User: What surface does the binder cover on this target, a MerR family transcriptional regulator from Pseudomonadota?

Target: MQIGEISQRCGITVRMLRFYEAEGLLQPHRTGSGYRDYSEADLEEAKRIKQLADAGLTVEAMHDLLPCIISPKPTFHPCDRLRARLEGEVAKLDQRLADMERSRSQIVGYLADLPVDTLVPMSQD

Starting binder: MSEFERKSEELLRRAERALAEGDPDRAFNILFAIIFYLLEQGEEEVFREMLREFEEADRSGDGEPEEELARRFYRRLKEKLEEIAA

Co-folded model of the target and the binder:
Amino acid sequence: MQIGEISQRCGITVRMLRFYEAEGLLQPHRTGSGYRDYSEADLEEAKRIKQLADAGLTVEAMHDLLPCIISPKPTFHPCDRLRARLEGEVAKLDQRLADMERSRSQIVGYLADLPVDTLVPMSQD
Amino acid sequence: MSEFERKSEELLRRAERALAEGDPDRAFNILFAIIFYLLEQGEEEVFREMLREFEEADRSGDGEPEEELARRFYRRLKEKLEEIAA
């Protein structure tokens, strides 16, 4: 399929698909005339890239993750480098979650200390 | 100079050069690299905002020349990077 069709089917813009190709995340075949010809496998990989990007994974993390999804029964091949990469991404996310929770807890504390009689009408019985 | 400032300035300089050379395709690739660099730096909300803005502008900018769209996106990303560095 041409780039316009895969763009519509995966919800990734043509320019973004070209970026993913430039980053090596997609490698479509070229026709004898030089046009990109995306397969159904390329479409499935593009959908995975979109899901991972939406989940907040970096391009580097996608490079480590995508080669390990190779079948209709998606499994990751256990290798030390992939495992270490995934553990590192989880640790980074855990740190961000902890920082956000600390900030949230501080704000909740400030809210508990505010007088409620300034701007908000009382709606309780 | 922080690593964030150094990397941001390098990427912006490369994007500006691509635009000056009349190569908007290369410029867009670098601009997307900047957006994903924001994600690497933990700026997930800025990442999502910029990606959404690009997708919306890309779909709605039918009459806008690619070079003008790329320059508008360059200025927007530069502004965000400077805000984060401040």
């Amino acid at each position: 399929m041409q780039i316009g069709e895969i763009s519509q089917r995966c919800g990734i813009t043509v320019r973004m698909l070209r970026f993913y190709e430039a980053e090596g995340l997609l490698q479509p075949h070229r026709t004898g005339s030089g046009y990109r010809d995306y397969s159904e496998a390329d479409l499935e990989e593009a959908k995975r890239i979109k899901q991972l990007a939406d989940a907040g994974l970096t391009v580097e993390a996608m490079h480590d993750l995508l080669p390990c999804i190779i079948s209709p029964k998606p499994t990751f091949h256990p290798c030390d480098r992939l495992r270490a990469r995934l553990e590192g991404e989880v640790a980074k996310l855990d740190q961000r979650l902890a920082d956000m929770e600390r900030s949230r807890s501080q704000i909740v504390g400030y809210l508990a200390d505010l007088p409620v009689d300034t701007l908000v009408p009382m709606s309780q019985d | 100079m922080s690593e964030f400032e150094r990397k941001s300035e390098e990427l912006l300089r490369r994007a500006e050069r691509a635009l000056a050379e009349g190569d908007p395709d290369r410029a867009f690739n670098i601009l997307f690299a900047i957006i994903f660099y924001l994600l690497e730096q933990g700026e997930e909300e800025v990442f999502r905002e910029m990606l959404r803005e690009f997708e919306e502008a890309d779909r709605s900018g039918d009459g806008e020349p690619e070079e003008e769209l790329a320059r508008r996106f360059y200025r927007r990303l530069k502004e965000k990077l400077e805000e984060i560095a401040a």

Model: It covers a mostly helical patch running from the target's R15 and R18, across M16, F19, Y20, V59 and M62, to the loop at G56 to T58. The binder meets it mainly with its second and third helices. All structures and binding changes here are computed, not measured.

User: The binder's R59, in helix 3, grazes the target's G11. Any binding benefit from R59Q?

Model: No predicted benefit, no harm. Glutamine just brushes the target's T13, so this position seems peripheral. The starting design stays.

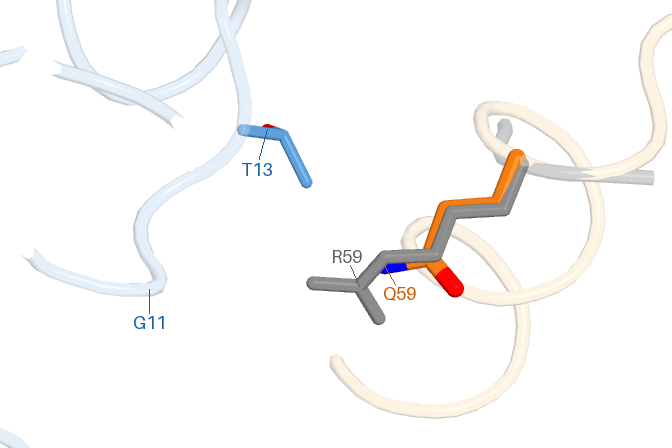
R59Q near the target's G11 and T13, with the old side chain gray, the new one orange and target residues blue. Only one of the repeated predictions is pictured each time, with dashes for its possible hydrogen bonds; the text goes by what most predictions agree on, which may be fewer bonds.

User: The binder's F36 rests on the target's M16, F19, Y20, V59 and M62, E40 touches T58, and R48 hydrogen-bonds to D54's backbone. Are F36D, E40R and R48E together likely to make it stickier?

Model: No, likely less sticky. No reliable pose emerges. Burying aspartate among hydrophobic residues is a plausible cost, though the mutations aren't separated.

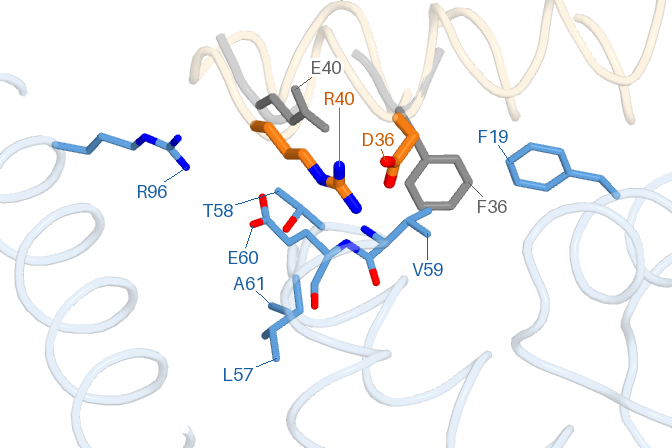
F36D and E40R laid onto the earlier pose, near the target's F19, T58, V59 and E60.

User: The binder's E44 skims the target's G56. Which direction does binding move with E44S?

Model: Nowhere; the prediction stays flat. Serine makes no lasting contact, and the binder's R48 loses its hydrogen bond, so neither interaction seems essential.

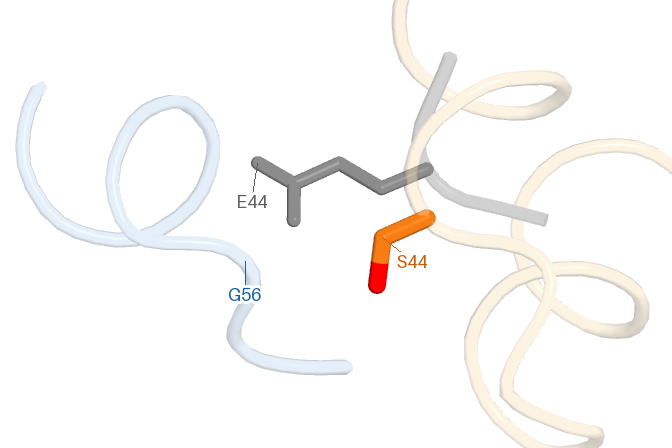
E44S beside the target's G56.

User: The binder's N29, in helix 2, lies against the target's F19. Any benefit from N29A?

Model: None. It's a predicted liability, and the binder's placement becomes uncertain. Alanine may be too short to cover that ring.

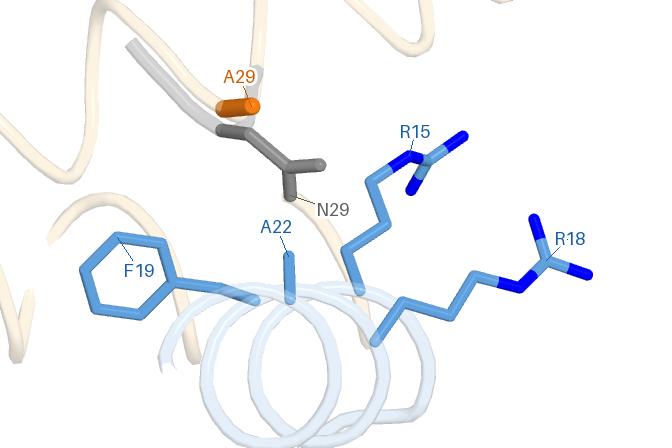
N29A with the target's R15, R18, F19 and A22.

User: The binder's L39, in helix 2, sits on the target's G56, L57 and T58. Is L39R likely to make it stickier?

Model: Yes, likely stickier, and this becomes the best design so far. Arginine still leans on G56 and T58 and hydrogen-bonds to the backbone of the target's A53 and L57. Its long reach and hydrogen donors probably suit the carbonyls there, outweighing lost contact between the binder's L51 and the target's M16.

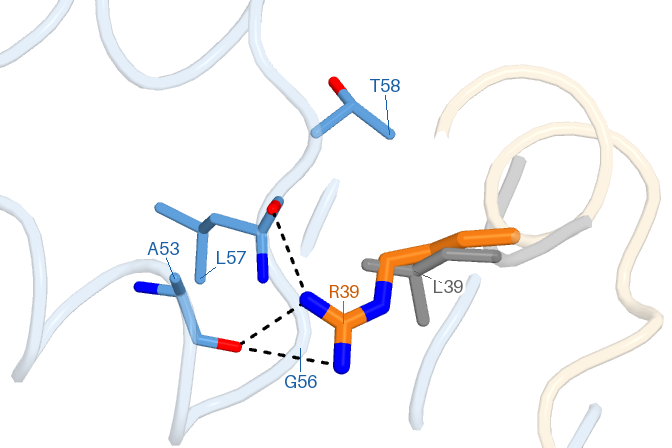
L39R against the target's A53, G56, L57 and T58.

User: R39 holds that backbone, while in helix 4 the binder's E66 forms a salt bridge with the target's R15 and L69 grazes it. Which way does binding move with R39H, E66Q and L69P?

Model: Sharply downward in the prediction, with no dependable pose. Histidine lacks arginine's reach and proline can disrupt a helix, but neither is isolated.

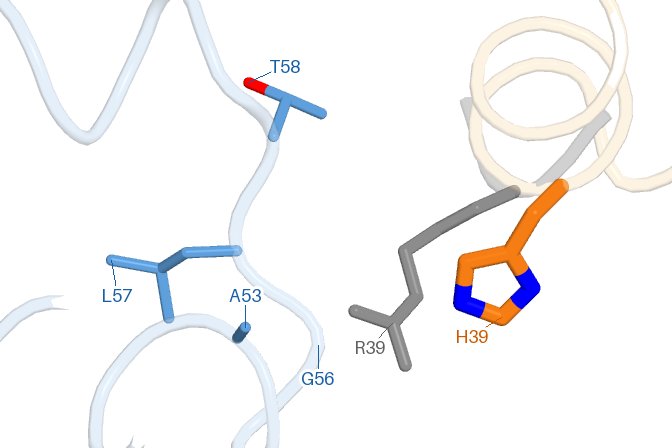
R39H with the target's A53, G56, L57 and T58.

User: In the best design so far, the binder's E44 touches the target's R96 and forms a salt bridge. Any benefit from E44W?

Model: None; it's a predicted liability. Tryptophan lies against the target's G56 and R96, and the binder's D58 gains contact with R15. That packing apparently fails to repay the lost charge pair or the added bulk.

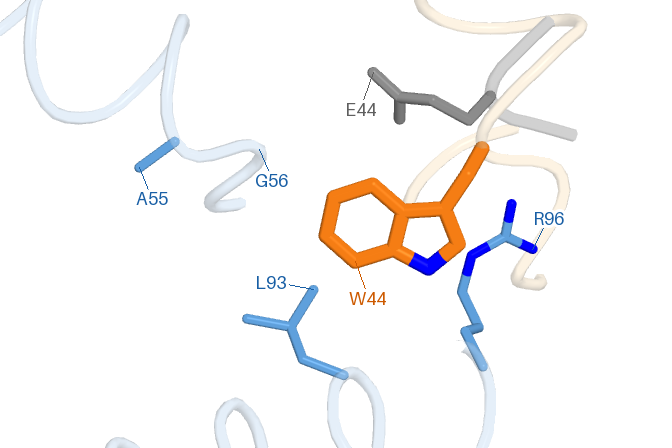
E44W near the target's A55, G56, L93 and R96.

User: The binder's F36 now contacts the target's F19 and V59. Is F36W likely to make it stickier?

Model: Yes, likely stickier, so W36 joins R39 in the best design so far. Tryptophan keeps both contacts and reaches the target's Y20, A53, T58 and M62. The larger ring probably fills this hydrophobic patch more completely.

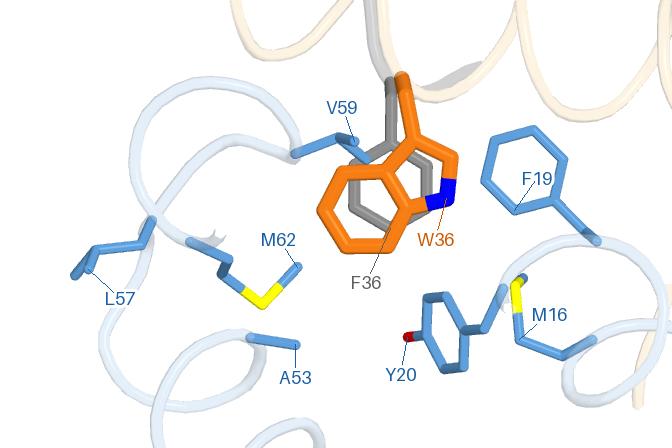
F36W among the target's F19, Y20, A53, V59 and M62.

User: The binder's A27 has no steady contact, A33 brushes the target's F19, and D58 lies against R15 in a salt bridge. Which direction does binding move with A27V, A33E and D58E?

Model: Upward in the prediction, and all three carry forward. V27 still makes no steady contact, and E33 sits near the target's like-charged E23. E58 touches the target's T13 and R15, hydrogen-bonding to T13 and the backbone of V14 and R15. Its extra reach to that helix's start may explain the gain, though no mutation is isolated.

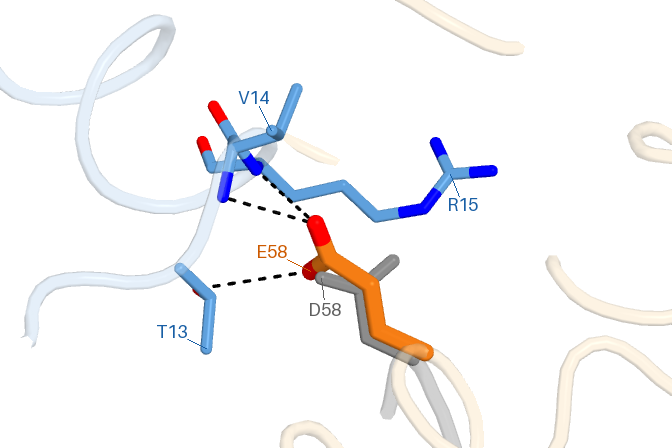
D58E beside the target's T13, V14 and R15.

User: With the binder's E33 near the target's E23, R39 on the loop and E58 at the helix start, any benefit from E33A, R39A and E58D?

Model: None. This variant is a large predicted liability, without a convincing pose. Shortening both R39 and E58 plausibly removes backbone anchors at opposite ends of the site, but their shares are unknown.

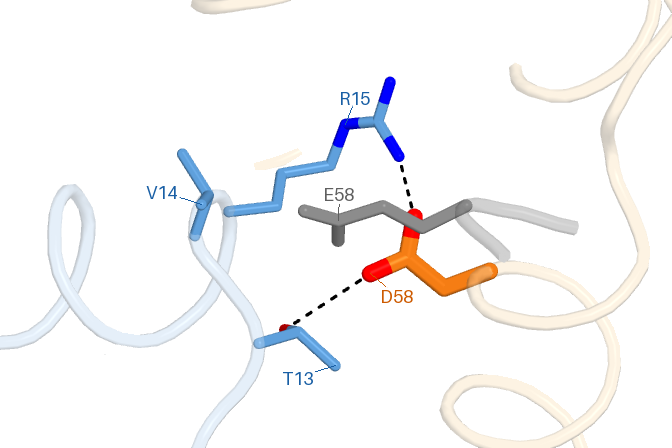
E58D beside the target's T13, V14 and R15.

User: Is E58Y, replacing the binder's link to the target's T13, V14 and R15, likely to make it stickier?

Model: No, likely far less sticky, and its position becomes unclear. A bulky, neutral ring probably cannot replace a carboxylate beside backbone amides and an arginine.

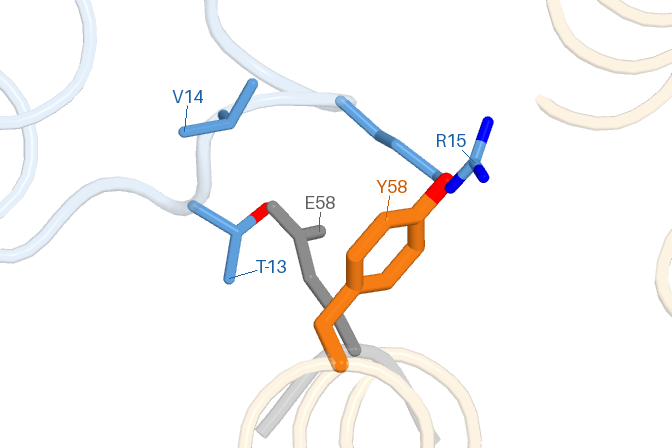
E58Y laid onto the earlier pose, by the target's T13, V14 and R15.

User: The binder's E66 still has its salt bridge to the target's R15. Which direction does binding move with E66Q alone?

Model: Nowhere; predicted binding stays level, so E66 stays. Glutamine hydrogen-bonds to R15, suggesting a neutral polar partner suffices. That also points toward R39H or L69P in the earlier combined loss.

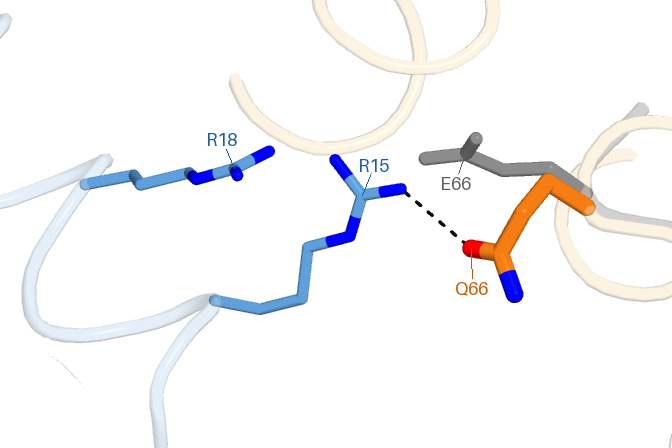
E66Q near the target's R15 and R18.

User: The binder's E33 remains close to the target's E23. Any benefit from E33D?

Model: None; it's a large predicted liability. The binder shifts to a different pose, where aspartate forms salt bridges with the target's R18 and R36. These don't explain the loss, though aspartate suits helices less well than alanine or glutamate.

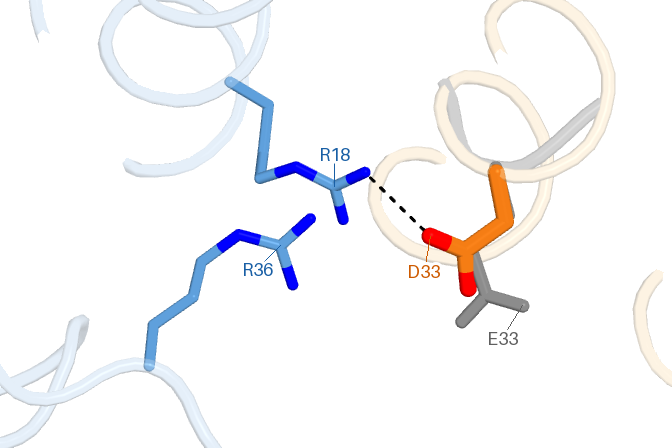
E33D with the target's R18 and R36, the old binder laid onto the new pose.

User: The binder's E44 now barely reaches the target's R96, E66 pairs with R15, and L69 skims R15. Are E44D, E66R and L69F likely to make it stickier?

Model: No, likely much less sticky, with no trustworthy pose. Arginine at 66 could repel the target's R15, but the other mutations may contribute.

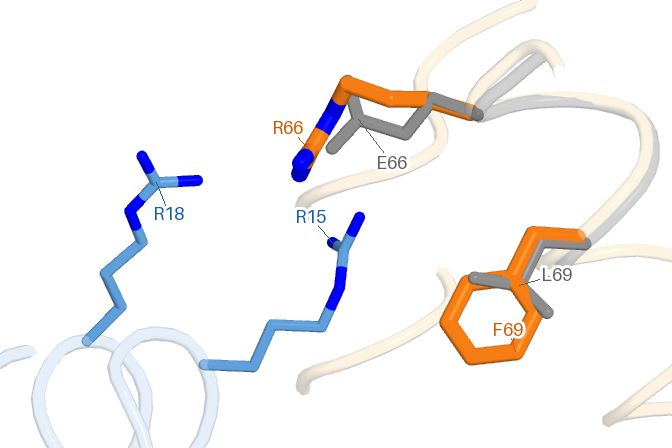
E66R and L69F laid onto the earlier pose, near the target's R15 and R18.

User: The binder's R39 grips the target's loop, E40 touches T58 near the like-charged E60, and E44 grazes R96. Which way does binding move with R39N, E40Q and E44Y?

Model: Steeply downward in the prediction, leaving the pose unresolved. Asparagine may fall short of the backbone that arginine reaches, and an aromatic at 44 was unfavorable before. Neither is separated here.

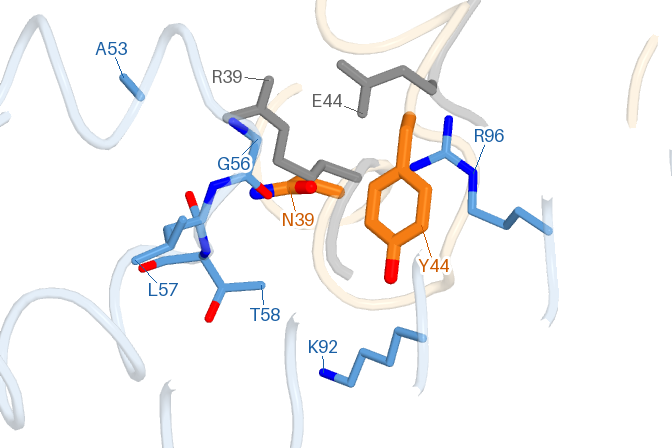
R39N and E44Y near the target's A53, G56, L57, T58 and R96.

User: The binder's F28, in helix 2, rests on the target's R15. Any benefit from F28V?

Model: Yes, a predicted benefit, and it is kept. Valine still touches R15, and the binder's L69 now settles against it too, while E58 loses its packing there and its hydrogen bond to the target's T13. The smaller side chain may ease crowding around R15, though the contacts alone don't settle it.

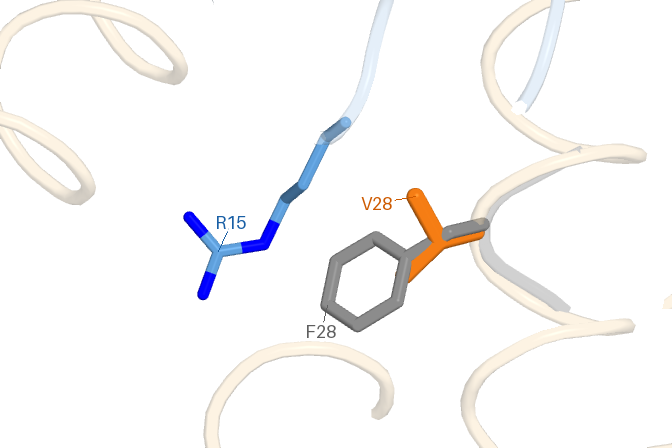
F28V beside the target's R15.

User: Which design is best overall?

Model: The one carrying A27V, F28V, A33E, F36W, L39R and D58E. It has a confidently modelled interface and is predicted to bind far better than the start.

Final binder: MSEFERKSEELLRRAERALAEGDPDRVVNILFEIIWYLREQGEEEVFREMLREFEEAERSGDGEPEEELARRFYRRLKEKLEEIAA

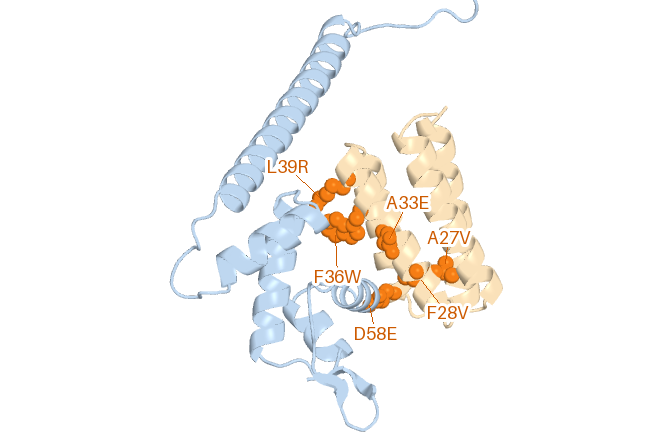
The final complex, with the target pale blue, the binder pale orange and side chains that differ from the start as orange spheres.

User: What does this target want from a binder?

Model: The predictions favor a hydrophobic center between polar anchors. Tryptophan at binder position 36 covers the target's patch around F19, Y20, V59 and M62, with the binder's F32 and N29 alongside. Arginine at 39 reaches the backbone of the target's A53 and L57, and glutamate at 58 meets that of V14 and R15. Around the target's R15, they favor valine over phenylalanine at binder position 28 and accept glutamate or glutamine at 66.

They disfavor alanine at binder position 29, aspartate at 33, tryptophan at 44 and tyrosine at 58. Shorter residues at 39, aspartate at 36 and arginine at 66 also look risky, though that evidence comes only from combined mutations.